Substitutions in a minibinder against inosine/xanthosine triphosphatase

The target is inosine/xanthosine triphosphatase: MHQVVCATTNPAKIQAILQAFHEIFGEGSCHIASVAVESGVPEQPFGSEETRAGARNRVANARRLLPEADFWVAIEAGIDGDSTFSWVVIENASQRGEARSATLPLPAVILEKVREGEALGPVMSRYTGIDEIGRKEGAIGVFTAGKLTRASVYHQAVILALSPFHNAVY

The starting binder is: SGIEVDGYLITLRELRELMDGVYAYMVENGIVEENLTVLFLPLSMNKDRIVRLNALYLKGKDLRVATFDFNLDTKEVKLIAID

Modelled complex:
């Protein structure tokens, strides 16, 4: 039984992490606790490196709170150029696995507001009229007509980031 | 070490007791099968040391949520709702 600490309370990220760990490590192999931690970067990170730093900081902070776990996992969303994406960071005692998610190009009207300092979630809520859309469908769900979900995009990235932990060649 | 919910501390030992107690309840009452992965998300805690939490699990492809109250002192588990 692995003890896993999920360094986010976001529902779509939680779903993706739960599903990926279940699939990779098997049924009954993990218990996961979700905790709120700080990212140490702006709420809306810009660029791949700032976004990755946010995810790494969340893992580090989760490790400080719950140092006896087997895994610490974080997902940090950000903007790179004209697109939204995320970094996934997973650590155990000796290794780190990382992966970027697929990217979604954003309409210019959305990007203008985000570049002016607004977080993507609130901008999307205002654009759609749906409260807290950033914790629900998100920009991904809205702009893909529901063909992809935030959970499905995060899930793929978590699977990729898990690669070092079940392949001895790493 | 531990986590903070609504200004109250849940120690690591108490979090483990919560997870183990709620998981055992879920298996005993047929909510999940033995060996199913469960994610525990504390939502709130009051002065009487009752933690409200969501337990998330997969049933096939469907994400399911069961809500519980857990008393950190008595270890009592109370099912509030299943989504």
């Amino acid at each position: 039984m692995h003890q896993v600490v999920c360094a986010t309370t976001n529902p779509a990220k939680i779903q993706a992490i739960l599903q990926a760990f279940h699939e990779i490590f098997g049924e009954g192999s993990c218990h996961i606790a979700s905790v709120a931690v700080e990212s140490g970067v702006p709420e809306q990170p810009f660029g791949s490196e700032e976004t990755r730093a946010g995810a790494r900081n969340r893992v580090a902070n989760a490790r400080r709170l719950l140092p006896e776990a087997d895994f610490w996992v974080a997902i940090e969303a950000g903007i790179d150029g004209d697109s939204t994406f995320s970094w996934v960071v997973i650590e155990n005692a000796s290794q780190r696995g990382e992966a970027r998610s697929a990217t979604l190009p954003l309409p210019a009207v959305i990007l203008e507001k985000v570049r002016e300092g607004e977080a993507l979630g609130p901008v999307m809520s205002r654009y759609t009229g749906i409260d807290e859309i950033g914790r629900k469908e998100g920009a991904i769900g809205v702009f893909t007509a529901g063909k992809l979900t935030r959970a499905s995009v995060y899930h793929q990235a978590v699977i990729l980031a898990l690669s070092p932990f079940h392949n001895a060649v790493y | 070490s531990g986590i903070e919910v609504d200004g109250y501390l849940i120690t690591l030992r108490e979090l483990r007791e919560l997870m183990d107690g709620v998981y055992a309840y879920m298996v005993e009452n047929g909510i999940v099968e033995e060996n199913l992965t469960v994610l525990f998300l504390p939502l709130s805690m009051n002065k009487d040391r009752i933690v409200r939490l969501n337990a998330l699990y997969l049933k096939g492809k469907d994400l399911r949520v069961a809500t519980f109250d857990f008393n950190l002192d008595t270890k009592e588990v109370k099912l509030i709702a299943i989504d």

Every structure described here, and every gain, loss or tie, is computed rather than measured.

1. I3Y alters the binder's first strand, where Ile3 rests against target Val35 and Leu66. In this variant, predicted recognition of the target is far poorer than in the starting design, which remains the incumbent, or best so far. No reliable placement on the target emerges, possibly because tyrosine is too bulky here.

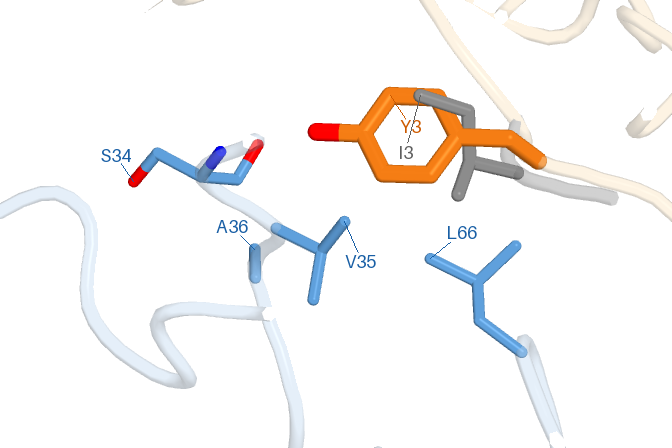
I3Y overlaid on the earlier pose near target Val35 and Leu66, with the old side chain gray, the new one orange and target residues blue. Each close-up shows one of several predicted models, with close polar atoms joined by dashes; the text follows the consensus of the predictions, so the two can differ.

2. L39V shortens a side chain on the binder's third strand that touches target Ile14, Leu18 and Ile32. Carrying it, the binder is predicted to bind far better, and becomes the incumbent. Val39 keeps all these partners. Binder Met19 now reaches target Ala33 and binder Leu56 reaches target Ile14, while binder Leu12 leaves target Glu68. Valine suits strands, and its smaller size may let neighboring residues settle closer.

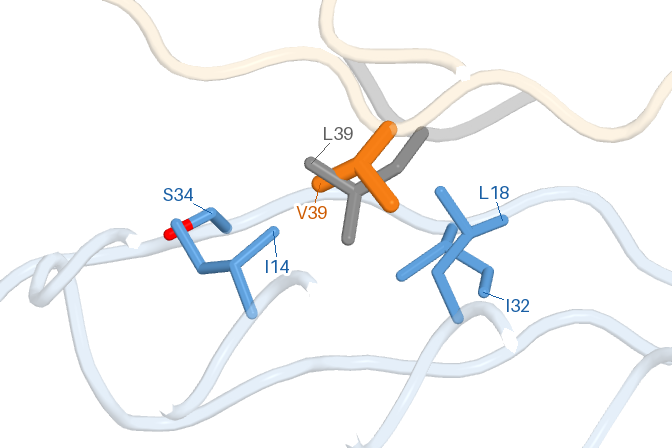
L39V beside target Ile14, Leu18 and Ile32.

3. L15E, V39A and M45L come together. Binder Leu15, in the first helix, touches target Leu66, binder Val39 occupies its hydrophobic patch, and binder Met45 has no lasting contact. The modelled interaction is far weaker than the incumbent's, so the set is dropped. Glu15 still meets target Leu66 and Leu45 stays uninvolved, but Ala39 retains only target Ile32. An underfilled patch or a charge against leucine could each be responsible.

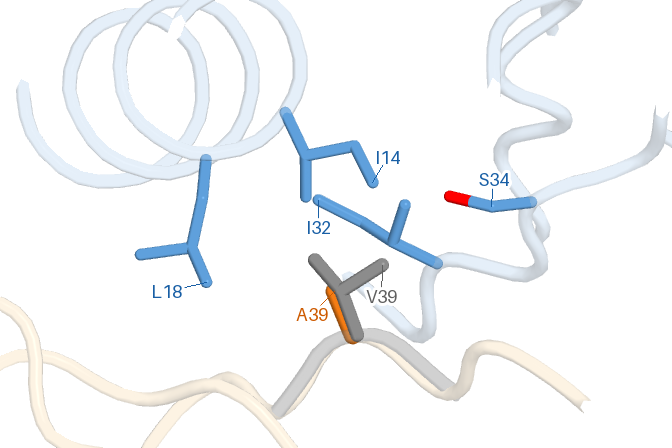
V39A beside target Ile14, Leu18 and Ile32.

4. L12Y replaces a residue of the binder's first helix that leans on target Leu66. It greatly improves predicted binding and is kept. Tyr12 spans target Leu66 and Glu68. Binder Ser1 gains contact with target Pro67 and a hydrogen bond to Glu68, and binder Thr37 bonds to target His22. A longer, polar-tipped side chain probably suits this partly hydrophobic, partly charged loop.

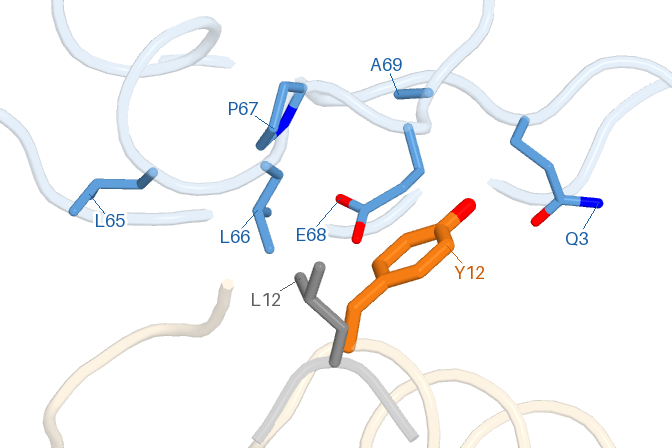
L12Y beside target Leu66, Pro67 and Glu68.

5. Y23F removes the hydroxyl from a binder helix residue that has no persistent contact in the incumbent. Predicted recognition is about equal, and the incumbent stays. Phe23 lies against target His31, while binder Arg16 stops packing against target Gln3, so the changes may offset each other.

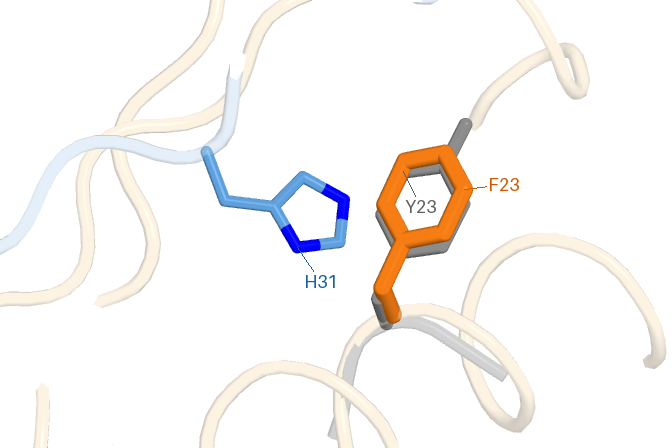
Y23F beside target His31.

6. N35H changes a binder loop residue that touches target Glu27 and Gly28 and shares a backbone hydrogen bond with the latter. The variant is expected to bind like the incumbent and is not retained. His35 keeps the Glu27 contact and the bond, whose reliance on main-chain atoms may explain the tolerance.

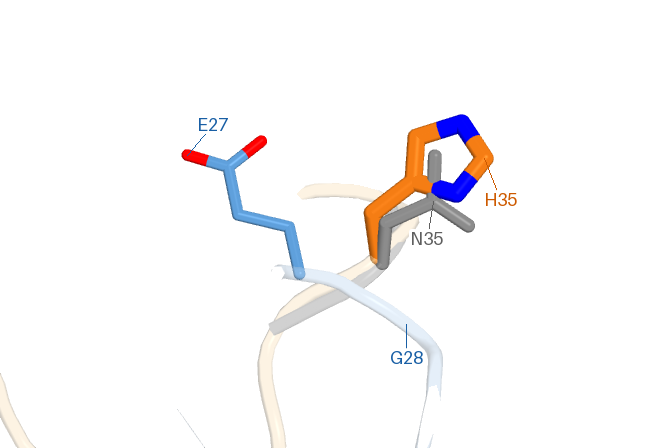
N35H beside target Glu27 and Gly28.

7. M19N, N35L and L58Q alter the binder's helix, loop and fourth strand. The old residues touch, respectively, target Ala33; Glu27 and Gly28; and Gln15, Leu18 and Gln19. The computed interaction is far weaker, and the incumbent stands. The complex has no dependable geometry. Making two hydrophobic contact residues polar is a plausible cause, though no substitution is isolated.

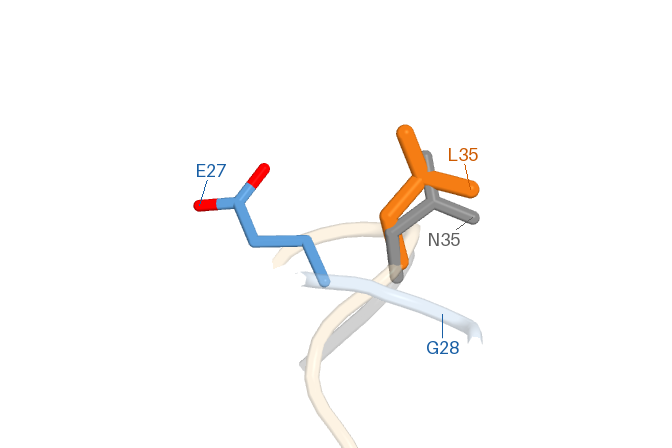
N35L overlaid on the earlier pose near target Glu27 and Gly28.

8. I3V, Y12F and T37D are combined. Binder Ile3 touches target Val35 and Leu66, binder Tyr12 touches target Leu66 and Glu68, and binder Thr37, in a loop, contacts target Ile32 and bonds to His22. The set weakens predicted binding and is discarded. Val3 and Phe12 keep their partners, the latter adding target Gln3. Asp37 switches to bonding with the target backbone from Gly28 to Cys30, and binder Asn35 stops packing against Gly28. Losing threonine's contacts may matter, but the blame cannot be apportioned.

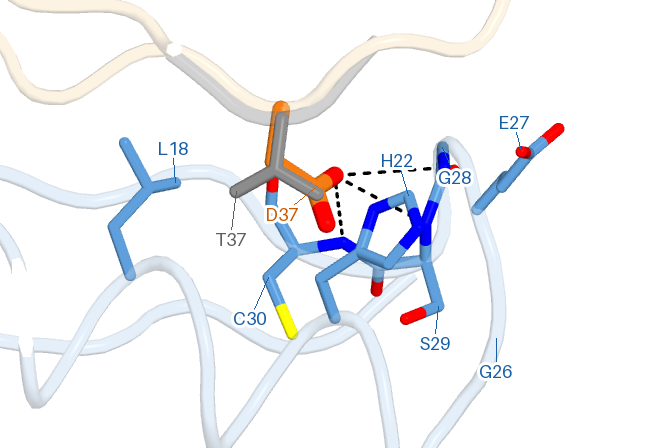
T37D beside target His22, Gly28, Ser29 and Cys30.

9. This step combines Y12Q, Y23F and E34K. Binder Tyr12 lies on target Leu66 and Glu68, whereas binder Tyr23 and loop residue Glu34 lack stable contacts. Predicted recognition improves over the incumbent, and all three are carried forward. Gln12 preserves the packing and, along with binder Arg16, bonds to the backbone of target Glu68. Phe23 meets target His31, and Lys34 only grazes target Ser29. Binder Thr37 and Val38 gain bonds to the backbone of target Cys30, while binder Ser1 and Asn35 lose their bonds to target Glu68 and Gly28. Since Y23F alone is neutral, the gain probably involves one or both of the others.

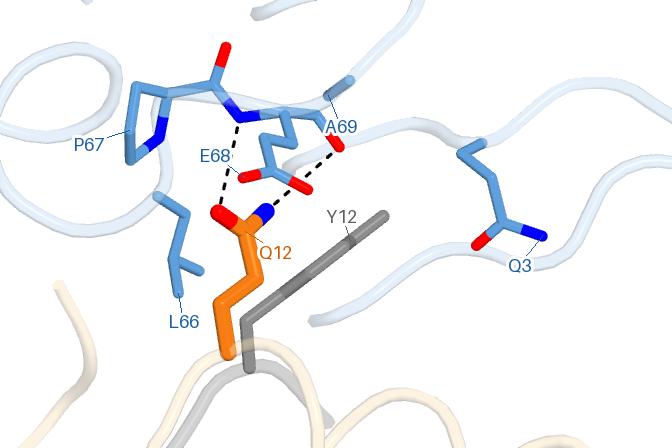
Y12Q beside target Gln3, Leu66 and Glu68.

10. T37F replaces the binder threonine that bonds to target His22 and Cys30 and touches Ile32. Carrying it, the binder is predicted to bind far worse, so threonine stays. Phe37 contacts target Phe21, His22, Gly28 and Cys30, but lacks the hydroxyl's bonds. Elsewhere, binder Arg16 trades target Gln3 for a salt bridge with Glu68, and binder Asp20 and Leu56 gain contacts. These additions evidently do not compensate for a large ring where a small polar group sat.

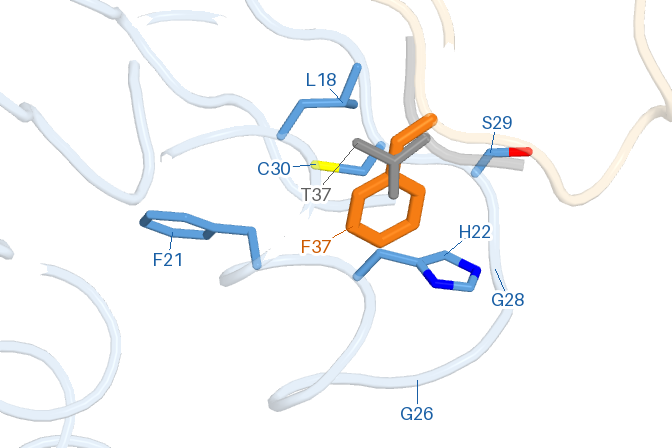
T37F beside target Phe21, His22, Gly28 and Cys30.

11. Q12G, T37F and F40L arrive together. Binder Gln12 holds target Leu66 and Glu68, and binder Thr37 bridges target His22 and Cys30. Binder Phe40 touches target His31 and pairs its backbone with target Ile32 and Ser34. The modelled interaction is far weaker than the incumbent's, and none is kept. No trustworthy bound arrangement is found. T37F, damaging alone, might suffice, leaving the cost of the others unknown.

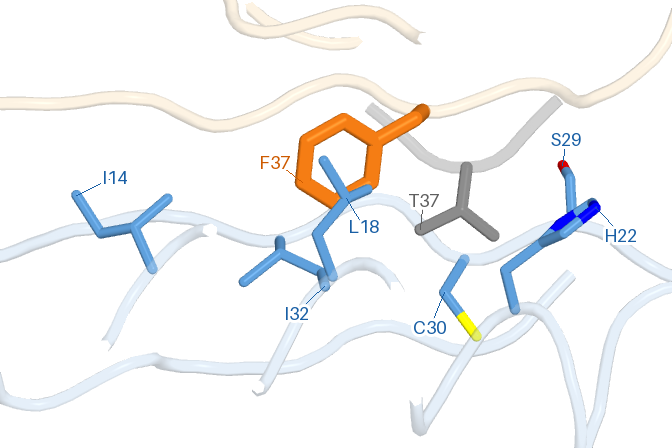
T37F overlaid on the earlier pose near target His22, Cys30 and Ile32.

12. G2L adds a side chain where the binder's first strand shares a backbone hydrogen bond with target Leu65. It sharply weakens predicted binding and is rejected. Leu2 merely brushes Leu65, the bond disappears, and binder Ile3 also loses contact with that residue. Glycine likely permits a close approach that leucine obstructs.

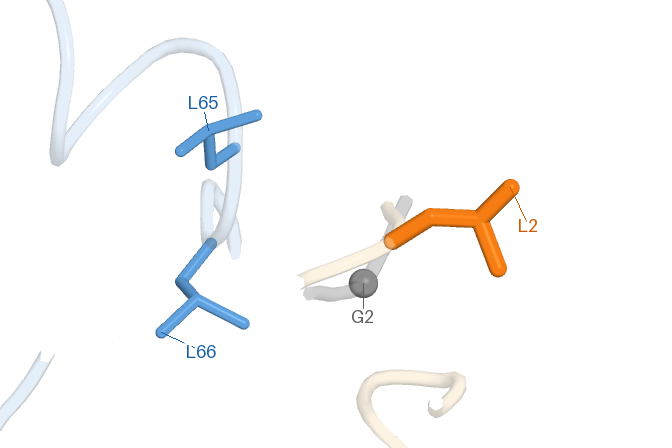
G2L beside target Leu65 and Leu66.

13. This step joins Q12F, N35Q and L41Q. Binder Gln12 engages target Leu66 and Glu68, binder Asn35 skims the region around target Glu27, and binder Leu41, on the third strand, touches target Thr9 and Ser34. Predicted recognition roughly equals the incumbent's, so nothing changes. Phe12 loses the bond to target Glu68 but adds packing with Gln3 and Ala69. Gln35 bonds through its backbone to target Gly28, and Gln41 bonds to the backbone of target Thr9. Other hydrogen bonds come and go, and the exchanges may cancel.

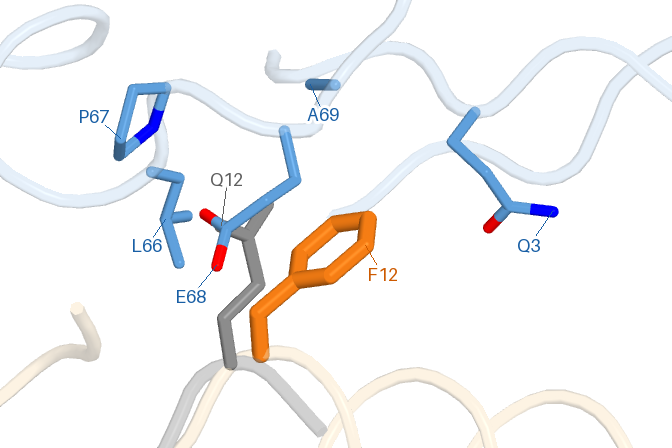
Q12F beside target Gln3, Leu66, Glu68 and Ala69.

14. V38M alters a binder strand residue whose backbone pairs with target Cys30 and Ile32. The variant is expected to bind like the incumbent and is set aside. Met38 keeps that pairing, although contacts shift at binder Asn35 and Thr37, the latter losing its bond to target His22. Position 38 seems to contribute mainly through its backbone.

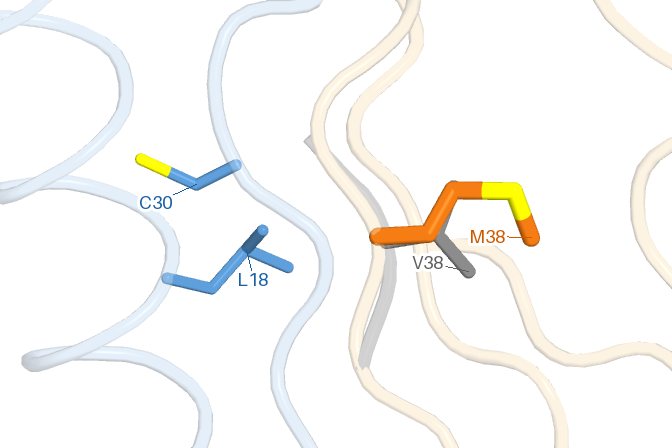
V38M beside target Leu18 and Cys30.

15. T37S removes a methyl group from the binder residue contacting target His22, Cys30 and Ile32. The computed interaction about matches that of the incumbent, which stays. Ser37 retains only target Cys30, including the hydrogen bond to its backbone. A small hydroxyl-bearing side chain thus appears sufficient.

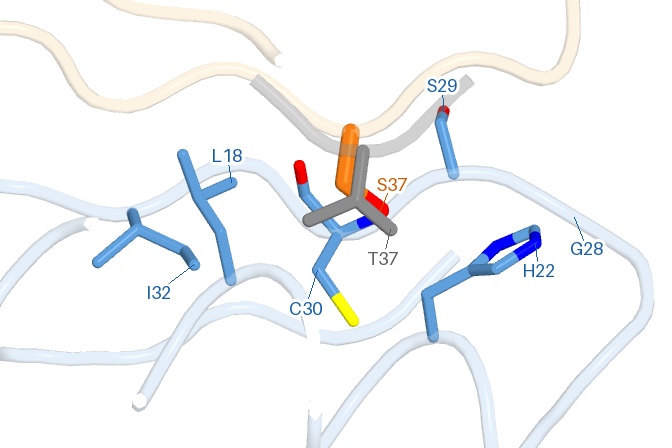
T37S beside target His22, Cys30 and Ile32.

16. L56I changes a residue on the binder's fourth strand that scarcely reaches target Ile14 and Leu18. It has no appreciable effect on predicted binding and is not adopted. Ile56 settles against target Ile14, and the backbone of binder Asn35 bonds to target Ser29, but these added contacts bring no evident benefit.

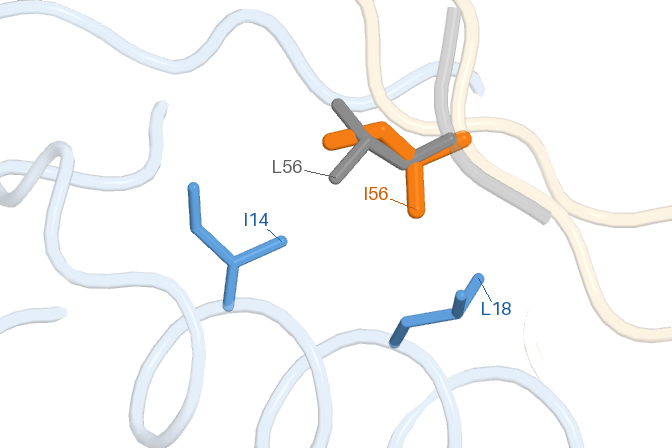
L56I beside target Ile14 and Leu18.

The best design overall comes from step 9, carries L12Q, Y23F, E34K and L39V, and is predicted to bind far better than the start, with a confidently modelled interface: SGIEVDGYLITQRELRELMDGVFAYMVENGIVEKNLTVVFLPLSMNKDRIVRLNALYLKGKDLRVATFDFNLDTKEVKLIAID

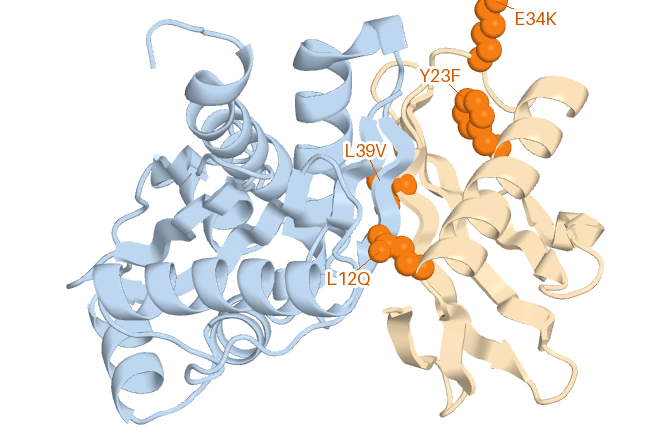
The final complex, with the target pale blue, the binder pale orange and side chains that differ from the start as orange spheres.

The predictions favor a binder that pairs the backbone of positions 38 and 40 with target Cys30, Ile32 and Ser34, and sets a compact valine at 39 against target Ile14, Leu18 and Ile32. Binder position 37 does best small and hydroxyl-bearing. Around target Leu65 to Glu68, they favor binder Gly2, Ile3 and a residue at 12 that reaches both Leu66 and Glu68, such as glutamine or tyrosine. Hydrophobic binder residues at 15, 19 and 58 seem worth preserving, though that evidence comes from combined substitutions. Binder positions 23, 35, 38 and 56 tolerate some variation. Avoid added bulk at binder positions 2, 3 and 37, and treat aspartate at 37 and alanine at 39 with caution.